Target, the phosphohistidine phosphatase SixA from Acidithiobacillaceae: MGRRCNLDLVLIRHAEAEEHSADDSDAGRRLTARGEAQAAVVAGALRHFHLQDAEIWYSPKVRTRQTAAALQAELQASVYRAEEALVTGNLAQLQFAWQEDQSKQVILVGHQPLLGDWIAQLAGIHLPIAKASVTFLRENPCSAQFQFLGHFRPELFAAANSSEKNP

Starting nanobody: QVQLVESGGGLVQPRGSLRLSCAASGFTVSEYLMSWYRQAPGKEREMVSTIFSTGGSTNYSDSVKGRFTISRDNAKNTVYLHMNSLKPEDTAVYYCNAVDDYYTPWGQGTQVTVSS

In silico complex, binder last:
């Protein structure tokens, strides 16, 4: 089957991370216990979205990789890889890659301010992008514009934060 | 070098219990998100349960929630799946994997058979 014109793009900001890493690098900052709970909630909720064709592309930093791992556990995406463009801000490189690969659904796990900037560039929507939030965009056929479908914070999906109850 | 060995499966009667073990070598399970999956004949591999590296957050599929419990013993570098109230629908080969590392090989799995 040839490429669809309706690429679904899902943009996820990494969950809460520690202020400092053990090796003092920014790249090595891990998710906090609260961040892991956020990632668990988001990944569990996304299981119920029709994302069976999703590819997961993540920034190579530890916090984005850990957030992506939660998604991968639920979705078992056939394409699950690090993309340096999620750190460097090279949206054109990402666009070329998903067009070349004929991707149907792509989940980007990245950072602010890049994700907010890209949402504005692609869909014309300016939103505060909280950690572990999820933004859904859909490519309009035969144009460079994306339709904004929705934005969800992790609190919307959580019934309770069970990790806070038990030390 | 990296290896995951599942064990503890077997034949069990409905409403019975089993504990599966996943012994890891070549990496430290406490540094990764660890998951159990299962695959019945002719079906796709599905997620059963996940345990996170810090803080112990867990996820369960809707089909096993309330019946299965995932846990980890860091000293033994081992992840467990405690299965209670087993049903014939739980019959499958069970696998564990470290989801955070895209080249962690699958183990042989362990067969769980729940008689009808």
């Amino acid at each position: 089957m040839g490429r669809r014109c309706n690429l679904d793009l899902v943009l996820i900001r990494h969950a809460e991370a520690e202020e400092h890493s053990a090796d003092d690098s920014d790249a090595g900052r891990r998710l906090t216990a609260r961040g892991e709970a956020q990632a668990a909630v988001v990944a569990g909720a996304l299981r119920h979205f029709h994302l069976q064709d999703a590819e997961i592309w993540y920034s190579p930093k530890v916090r984005t990789r850990q957030t992506a791992a939660a998604l991968q556990a639920e979705l078992q995406a056939s394409v699950y890889r690090a993309e340096e463009a999620l750190v460097t801000g090279n949206l054109a490189q990402l666009q070329f890659a998903w067009q070349e690969d004929q991707s149907k659904q792509v989940i980007l796990v990245g950072h602010q301010p890049l994700l907010g900037d890209w949402i504005a560039q692609l869909a014309g929507i300016h939103l505060p992008i909280a950690k572990a939030s999820v933004t859904f965009l859909r490519e309009n056929p035969c144009s460079a514009q994306f339709q904004f479908l929705g934005h969800f914070r992790p609190e919307l999906f959580a019934a309770a934060n069970s990790s806070e109850k038990n030390p | 070098q990296v290896q995951l060995v599942e064990s503890g499966g077997g034949l069990v009667q409905p409403r019975g219990s089993l504990r599966l073990s996943c012994a890891a070598s070549g990496f430290t399970v406490s540094e990764y998100l660890m998951s159990w999956y299962r695959q019945a004949p002719g079906k796709e591999r599905e997620m059963v349960s996940t345990i996170f590296s810090t803080g112990g957050s867990t996820n369960y599929s809707d089909s096993v929630k309330g019946r299965f419990t995932i846990s980890r013993d860091n000293a033994k570098n081992t992840v467990y799946l405690h299965m209670n109230s087993l049903k014939p629908e739980d019959t499958a080969v069970y696998y564990c994997n470290a989801v955070d590392d895209y080249y962690t090989p699958w183990g042989q799995g362990t067969q769980v058979t729940v008689s009808s």

The site is largely helical, with target alanines 33, 37, 40, 69, 70 and 73 lying among polar residues such as Arg30, Glu36, Arg65, Gln72 and Glu74. Numbering is sequential along each chain, not by an antibody scheme. All structures and outcomes here come from computation rather than measurement.

## Gly55→Val

Binder Gly55, in CDR2, grazes target Ala33 and Glu36. Does the Gly55→Val mutant bind better or worse than the starting design?

Prediction: Far worse. No reliable pose emerges, perhaps because the loop needs glycine's small size or flexibility.

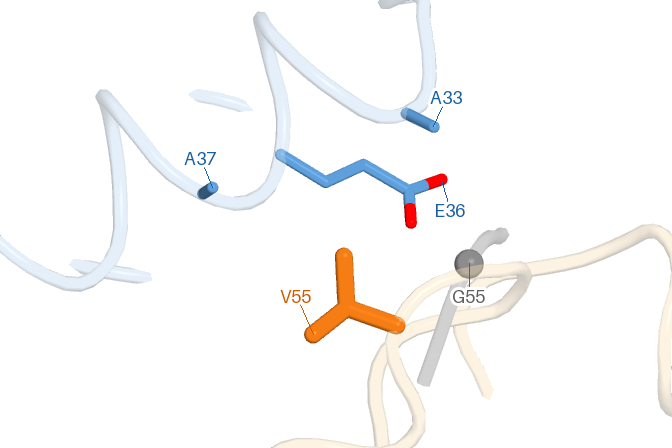
Gly55→Val, with the old residue gray, the new orange, and target Ala33, Glu36 and Ala37 blue. Here and below, any dashes link polar atoms that lie close in one sampled model; the description keeps to bonds found in a majority of the models.

## Thr58→Ile

Binder Thr58, in CDR2, has no lasting contact with the target. Does Thr58→Ile diminish binding?

Prediction: No, binding is enhanced, and the swap is kept. Isoleucine makes no lasting contact either, so contacts do not explain the gain.

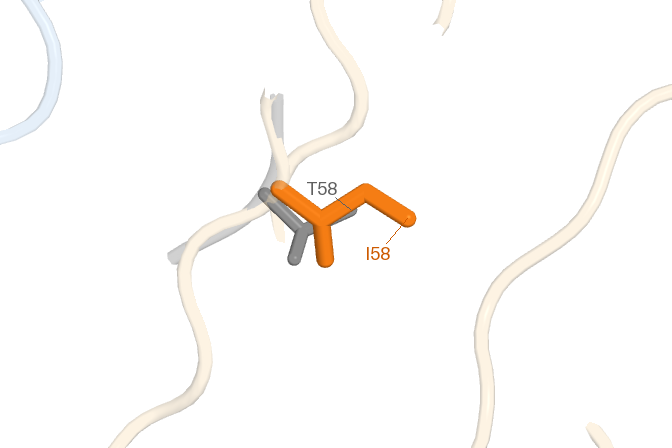
Thr58→Ile, with no target residue near enough to draw.

## Asn59→Asp

In CDR2, binder Asn59 rests against target Ala40 and hydrogen-bonds to its backbone and to target Glu74. Is Asn59→Asp worse at binding than the best design so far?

Prediction: Yes, much worse. The mutant finds no dependable pose. Aspartate lacks asparagine's hydrogen-bond donor, and its charge probably repels Glu74.

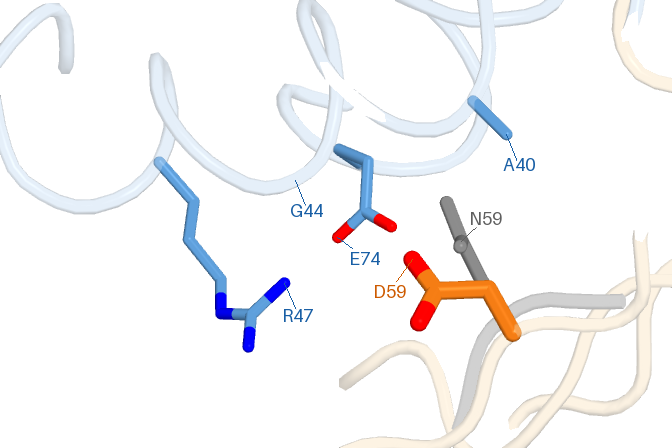
Asn59→Asp laid onto the earlier pose, near target Ala40 and Glu74.

## Met34→Thr

Binder Met34, in CDR1, does not consistently touch the target. True or false: Met34→Thr favors binding?

Prediction: True, and the swap carries forward. Threonine also makes no consistent contact, but CDR3 engages differently. Binder Val99 trades target Ala73 for Tyr80, binder Asp100 gains a backbone hydrogen bond to that tyrosine, and binder Tyr103 hydrogen-bonds to target Gln72. The benefit therefore seems indirect.

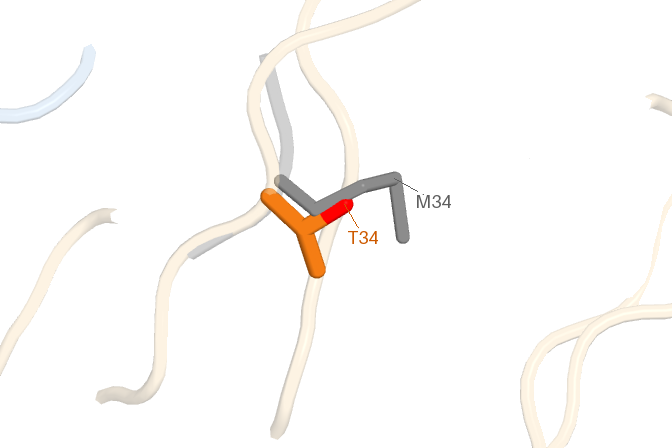
Met34→Thr, with no target residue within drawing range.

## Leu33→Pro and Thr50→Asp

Binder Leu33, in CDR1, packs against target Ala69 and Ala70, while CDR2's Thr50 brushes target Ala73. Is complex formation favored or disfavored by Leu33→Pro with Thr50→Asp?

Prediction: Strongly disfavored, with no credible pose. Proline may distort the backbone, or aspartate may bury a charge; their effects cannot be separated.

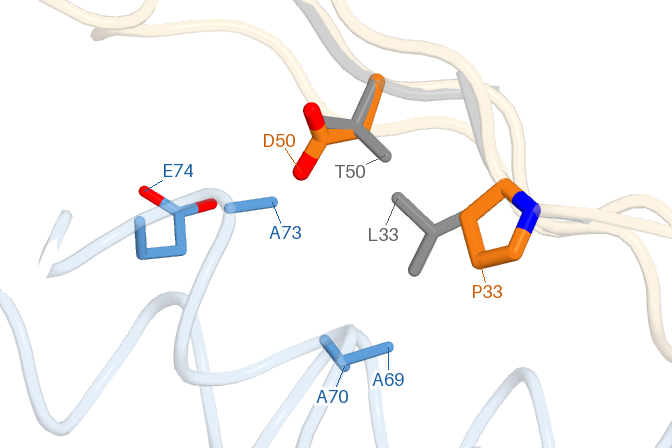
Leu33→Pro and Thr50→Asp on the earlier pose, near target Ala69, Ala70, Ala73 and Glu74.

## Leu33→Lys and Phe52→Leu

Binder Leu33 shares target Ala70 with CDR2's Phe52, which also covers target Glu36 and Ala40. Do Leu33→Lys and Phe52→Leu make the binder stick better?

Prediction: No, they make binding far worse. No clear pose remains. A charge against alanines, the loss of a broad ring, or both could be responsible.

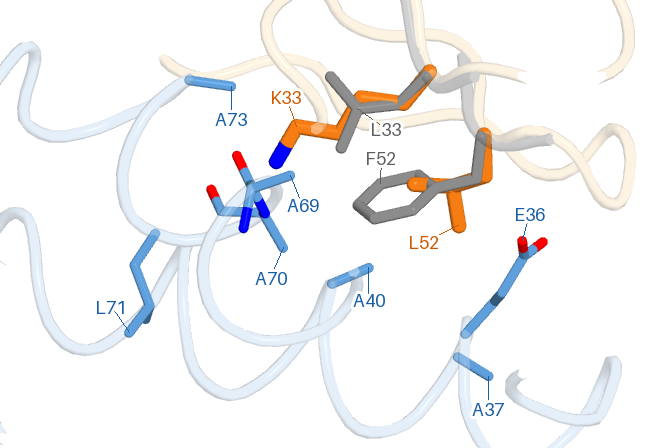
Leu33→Lys and Phe52→Leu on the earlier pose, near target Glu36, Ala40, Ala69 and Ala70.

## Leu33→Arg

Binder Leu33 offers target Ala69 and Ala70 a nonpolar partner. With Leu33→Arg alone, is binding better or worse?

Prediction: Worse; binding drops sharply, leaving no reliable pose. Alanine methyl groups probably cannot compensate for taking arginine's charge out of water.

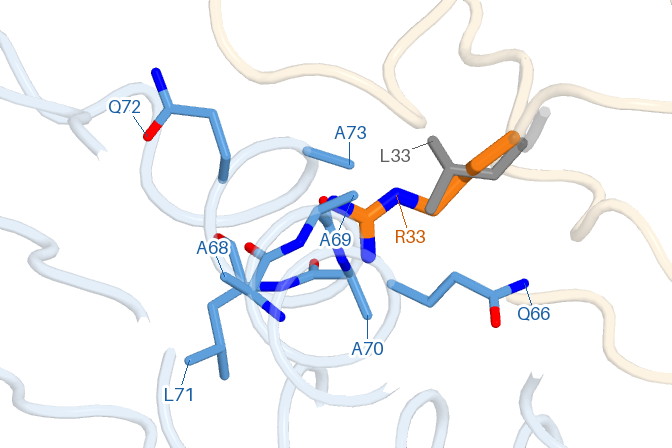
Leu33→Arg on the earlier pose, near target Ala69 and Ala70.

## Ser57→His

In the best design so far, CDR2's Ser57 hydrogen-bonds to the backbone of target Ala37. Is binding diminished by Ser57→His?

Prediction: Yes, greatly. Histidine instead lies against target Ala37 and Ala40, and binder Asn59 loses its hold on target Ala40 and Glu74. The ring may crowd out that neighbor.

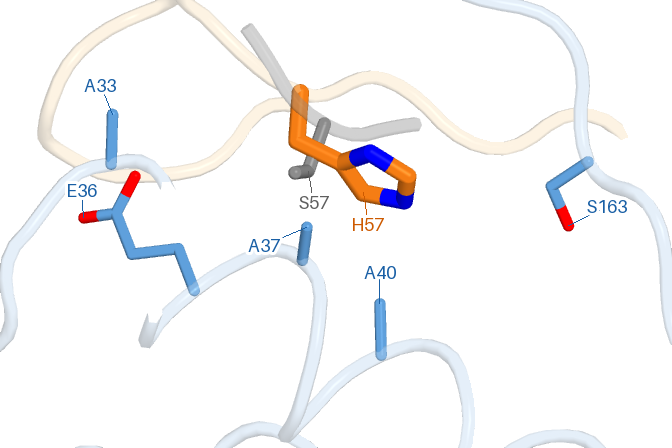
Ser57→His beside target Ala37 and Ala40.

## Leu33→Ile and Ser57→Arg

Binder Leu33 sits on target Ala69 and Ala70, and binder Ser57 bonds to target Ala37. Is the mutant with Leu33→Ile and Ser57→Arg worse at binding?

Prediction: Yes, far worse. Isoleucine keeps both alanine contacts, while arginine presses on target Ala37 and Ala40 without serine's hydrogen bond. Some contacts form elsewhere, but binder Glu31 and Ser53 both lose their bonds to target Arg30. Bulk at position 57 is again a suspect, though neither swap is isolated.

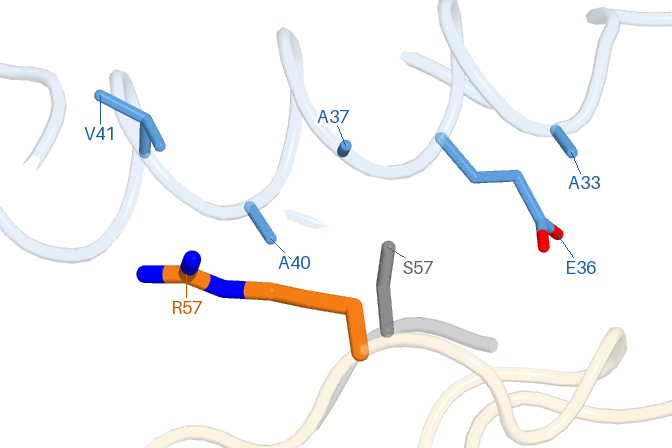
Ser57→Arg beside target Ala37 and Ala40.

## Glu31→Ser and Tyr102→Gln

CDR1's Glu31 makes a backbone hydrogen bond to target Arg30, while CDR3's Tyr102 has no regular target partner. True or false: Glu31→Ser with Tyr102→Gln favors binding?

Prediction: True, and both are kept. Ser31 retains the backbone bond, Gln102 skims target Tyr80, and binder Asp101 loses a salt bridge to target Arg65. These contacts neither explain the gain nor single out a swap.

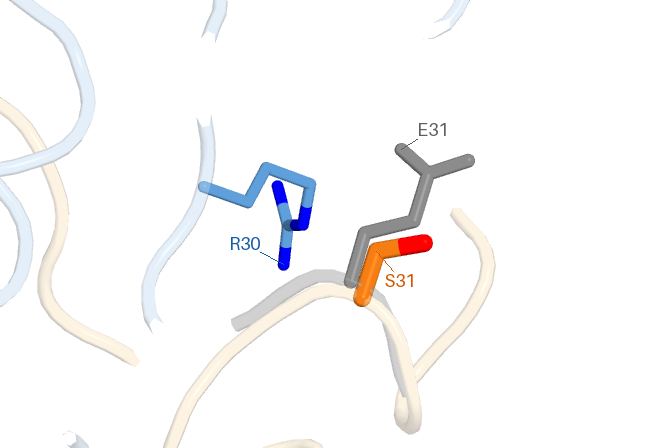
Glu31→Ser beside target Arg30.

## Leu33→Arg and Tyr103→His

Binder Leu33 covers target Ala69 and Ala70; CDR3's Tyr103 leans on target Gln72, hydrogen-bonding to its side chain and backbone. Do Leu33→Arg and Tyr103→His favor or disfavor the complex?

Prediction: They heavily disfavor it, and no trustworthy pose appears. Arginine alone does similar damage, so histidine's effect is unknown.

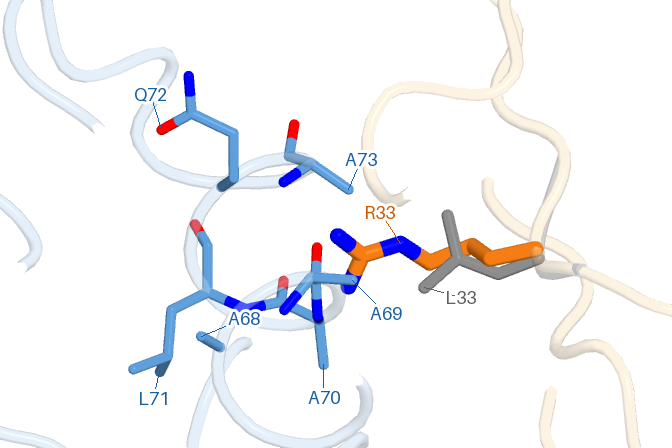
Leu33→Arg on the earlier pose, near target Ala69, Ala70 and Gln72.

## Thr54→Glu and Val99→Ala

CDR2's Thr54 touches target Ala33 and Glu36, hydrogen-bonding to the latter. CDR3's Val99 nestles against target Ala69, Gln72 and Tyr80. Do Thr54→Glu and Val99→Ala tighten binding?

Prediction: No, they weaken it severely, with no convincing pose. Repulsion from Glu36 and lost valine packing are both plausible causes.

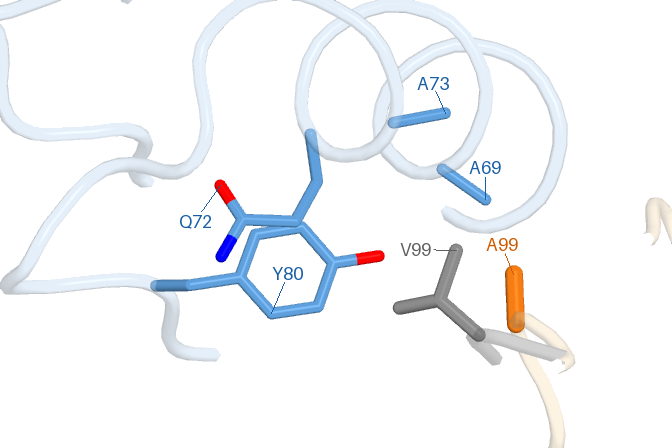
Val99→Ala on the earlier pose, near target Ala69, Gln72 and Tyr80.

## Ser31→Pro

Binder Ser31 holds target Arg30 through a backbone hydrogen bond. Does Ser31→Pro bind better or worse than the best design so far?

Prediction: Worse; binding drops. The bond survives, so contacts give no explanation, though proline may strain CDR1.

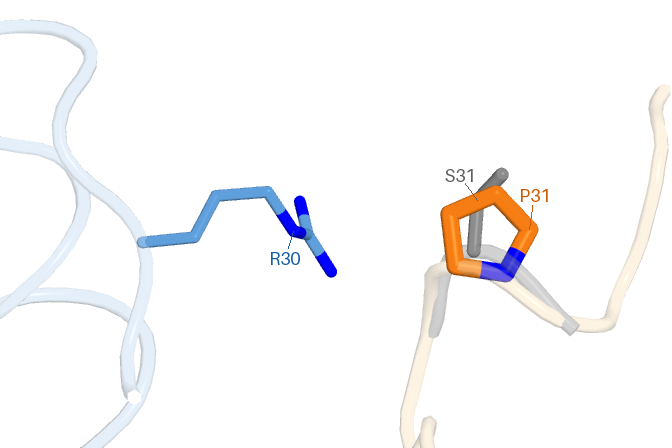
Ser31→Pro beside target Arg30.

## Thr54→Leu

Binder Thr54 meets target Ala33 and hydrogen-bonds to target Glu36 through both hydroxyl and backbone. Does Thr54→Leu diminish binding?

Prediction: No, it is essentially undiminished, though the swap is not kept. Leucine preserves the packing and backbone bond, and binder Phe52 picks up target Ala39. The hydroxyl appears dispensable.

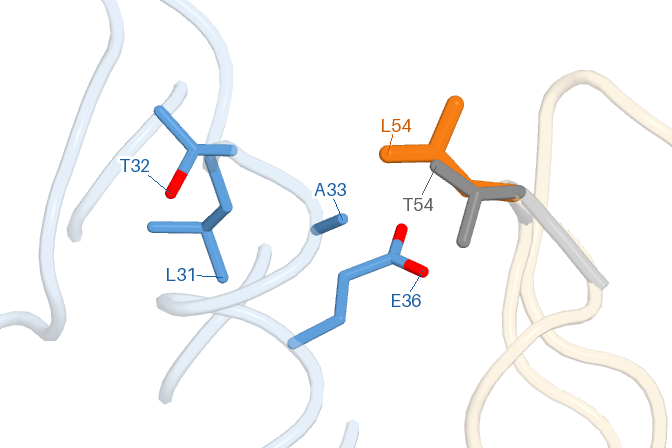
Thr54→Leu beside target Ala33 and Glu36.

## Ser31→Asp

Binder Ser31 reaches target Arg30 with its backbone. Is the Ser31→Asp mutant worse at binding?

Prediction: No, it is about equivalent, and serine stays. Aspartate keeps the backbone bond without adding a salt bridge, suggesting that negative charge matters little here.

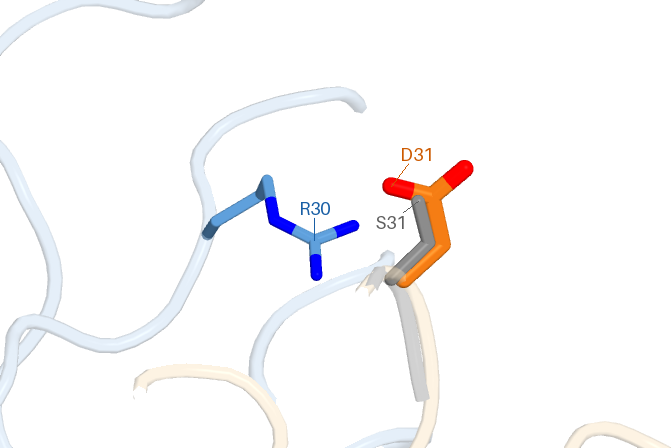
Ser31→Asp beside target Arg30.

## Thr54→Ala

The side chain of binder Thr54 lies against target Ala33 and Glu36 and bonds to the glutamate. True or false: Thr54→Ala favors binding?

Prediction: False; binding is roughly unaffected, and threonine stays. Alanine keeps only the backbone hydrogen bond to Glu36, which may be all this position needs.

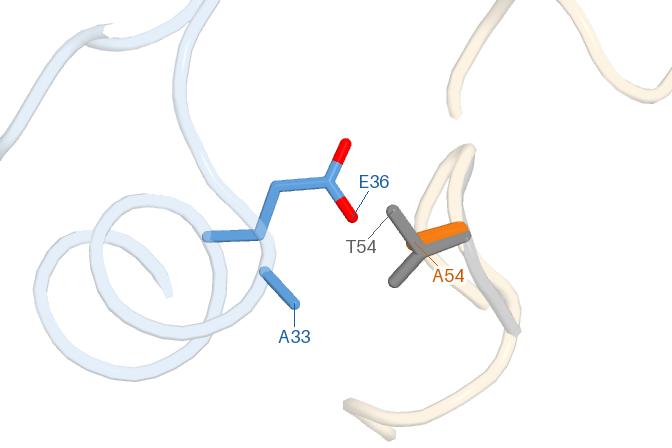
Thr54→Ala beside target Ala33 and Glu36.

## Ser53→Gly

CDR2's Ser53 hydrogen-bonds to target Arg30 with its side chain and to target Glu36 with its backbone. Is complex formation favored or disfavored by Ser53→Gly?

Prediction: Disfavored. Glycine loses both bonds and only grazes Glu36. Binder Gly55 gains a backbone bond to that glutamate, but binder Ser57 releases target Ala37. Serine probably helps position the loop.

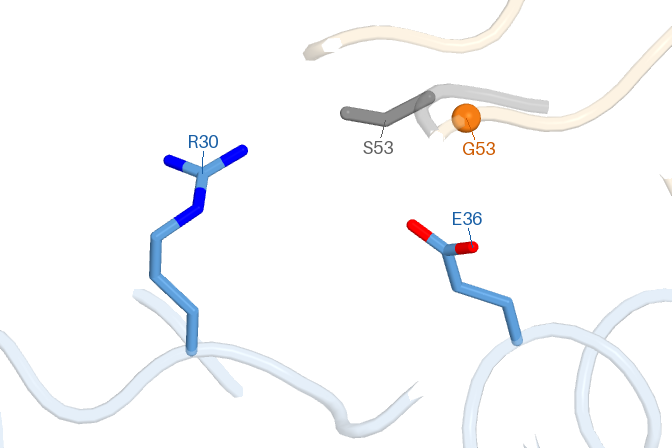
Ser53→Gly beside target Arg30 and Glu36.

## Phe52→Asn

Binder Phe52 spans target Glu36, Ala40 and Ala70. Does Phe52→Asn make the binder stick better?

Prediction: No, it makes binding much worse, and no dependable pose results. A small polar amide presumably cannot replace the ring's broad nonpolar surface.

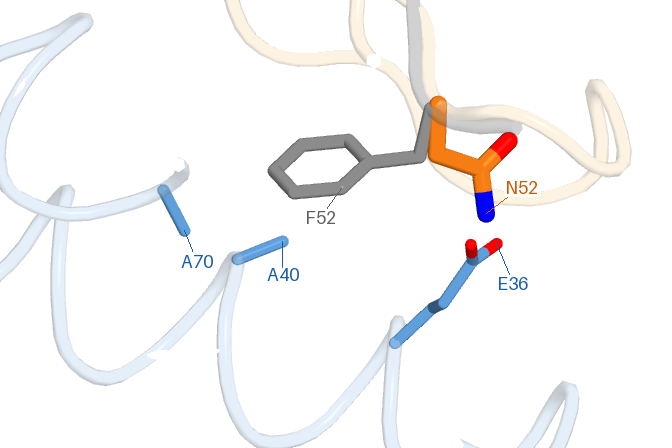
Phe52→Asn on the earlier pose, near target Glu36, Ala40 and Ala70.

## The resulting design

The overall best carries Glu31→Ser, Met34→Thr, Thr58→Ile and Tyr102→Gln. Its interface is confidently modelled, and it is predicted to bind far better than the starting design.

Final sequence: QVQLVESGGGLVQPRGSLRLSCAASGFTVSSYLTSWYRQAPGKEREMVSTIFSTGGSINYSDSVKGRFTISRDNAKNTVYLHMNSLKPEDTAVYYCNAVDDQYTPWGQGTQVTVSS

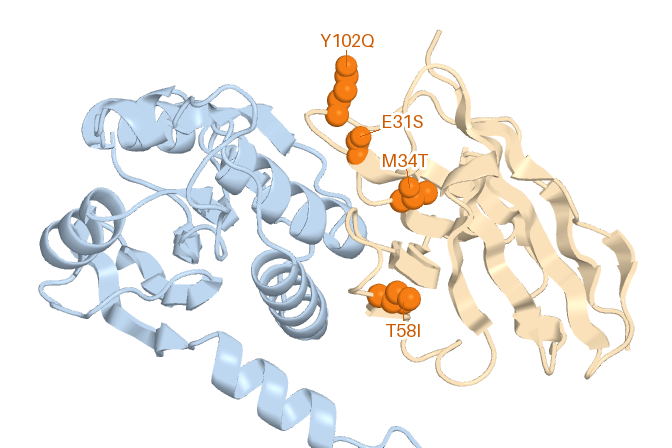
The final complex, with the target pale blue, the binder pale orange and the changed side chains as orange spheres.

## What does this target want?

The predictions favor nonpolar side chains over the target's alanines: binder Leu33, Phe52 and probably Val99. Around them, they favor compact, neutral hydrogen-bonding residues at binder Ser53, Ser57 and Asn59. Binder Asp100 pairs with target Arg65, binder Tyr103 with target Gln72, and framework Tyr37 and Arg45 with target Gln76, though none is tested alone.

Binder positions 31 and 54 seem to work through their backbones, accepting serine or aspartate at 31 and threonine, leucine or alanine at 54. Binder Thr34 and Ile58 improve predicted binding without lasting target contact.

On the binder, the predictions argue against arginine at 33, asparagine at 52, added bulk at 55 or 57, negative charge at 59, proline at 31 and glycine at 53.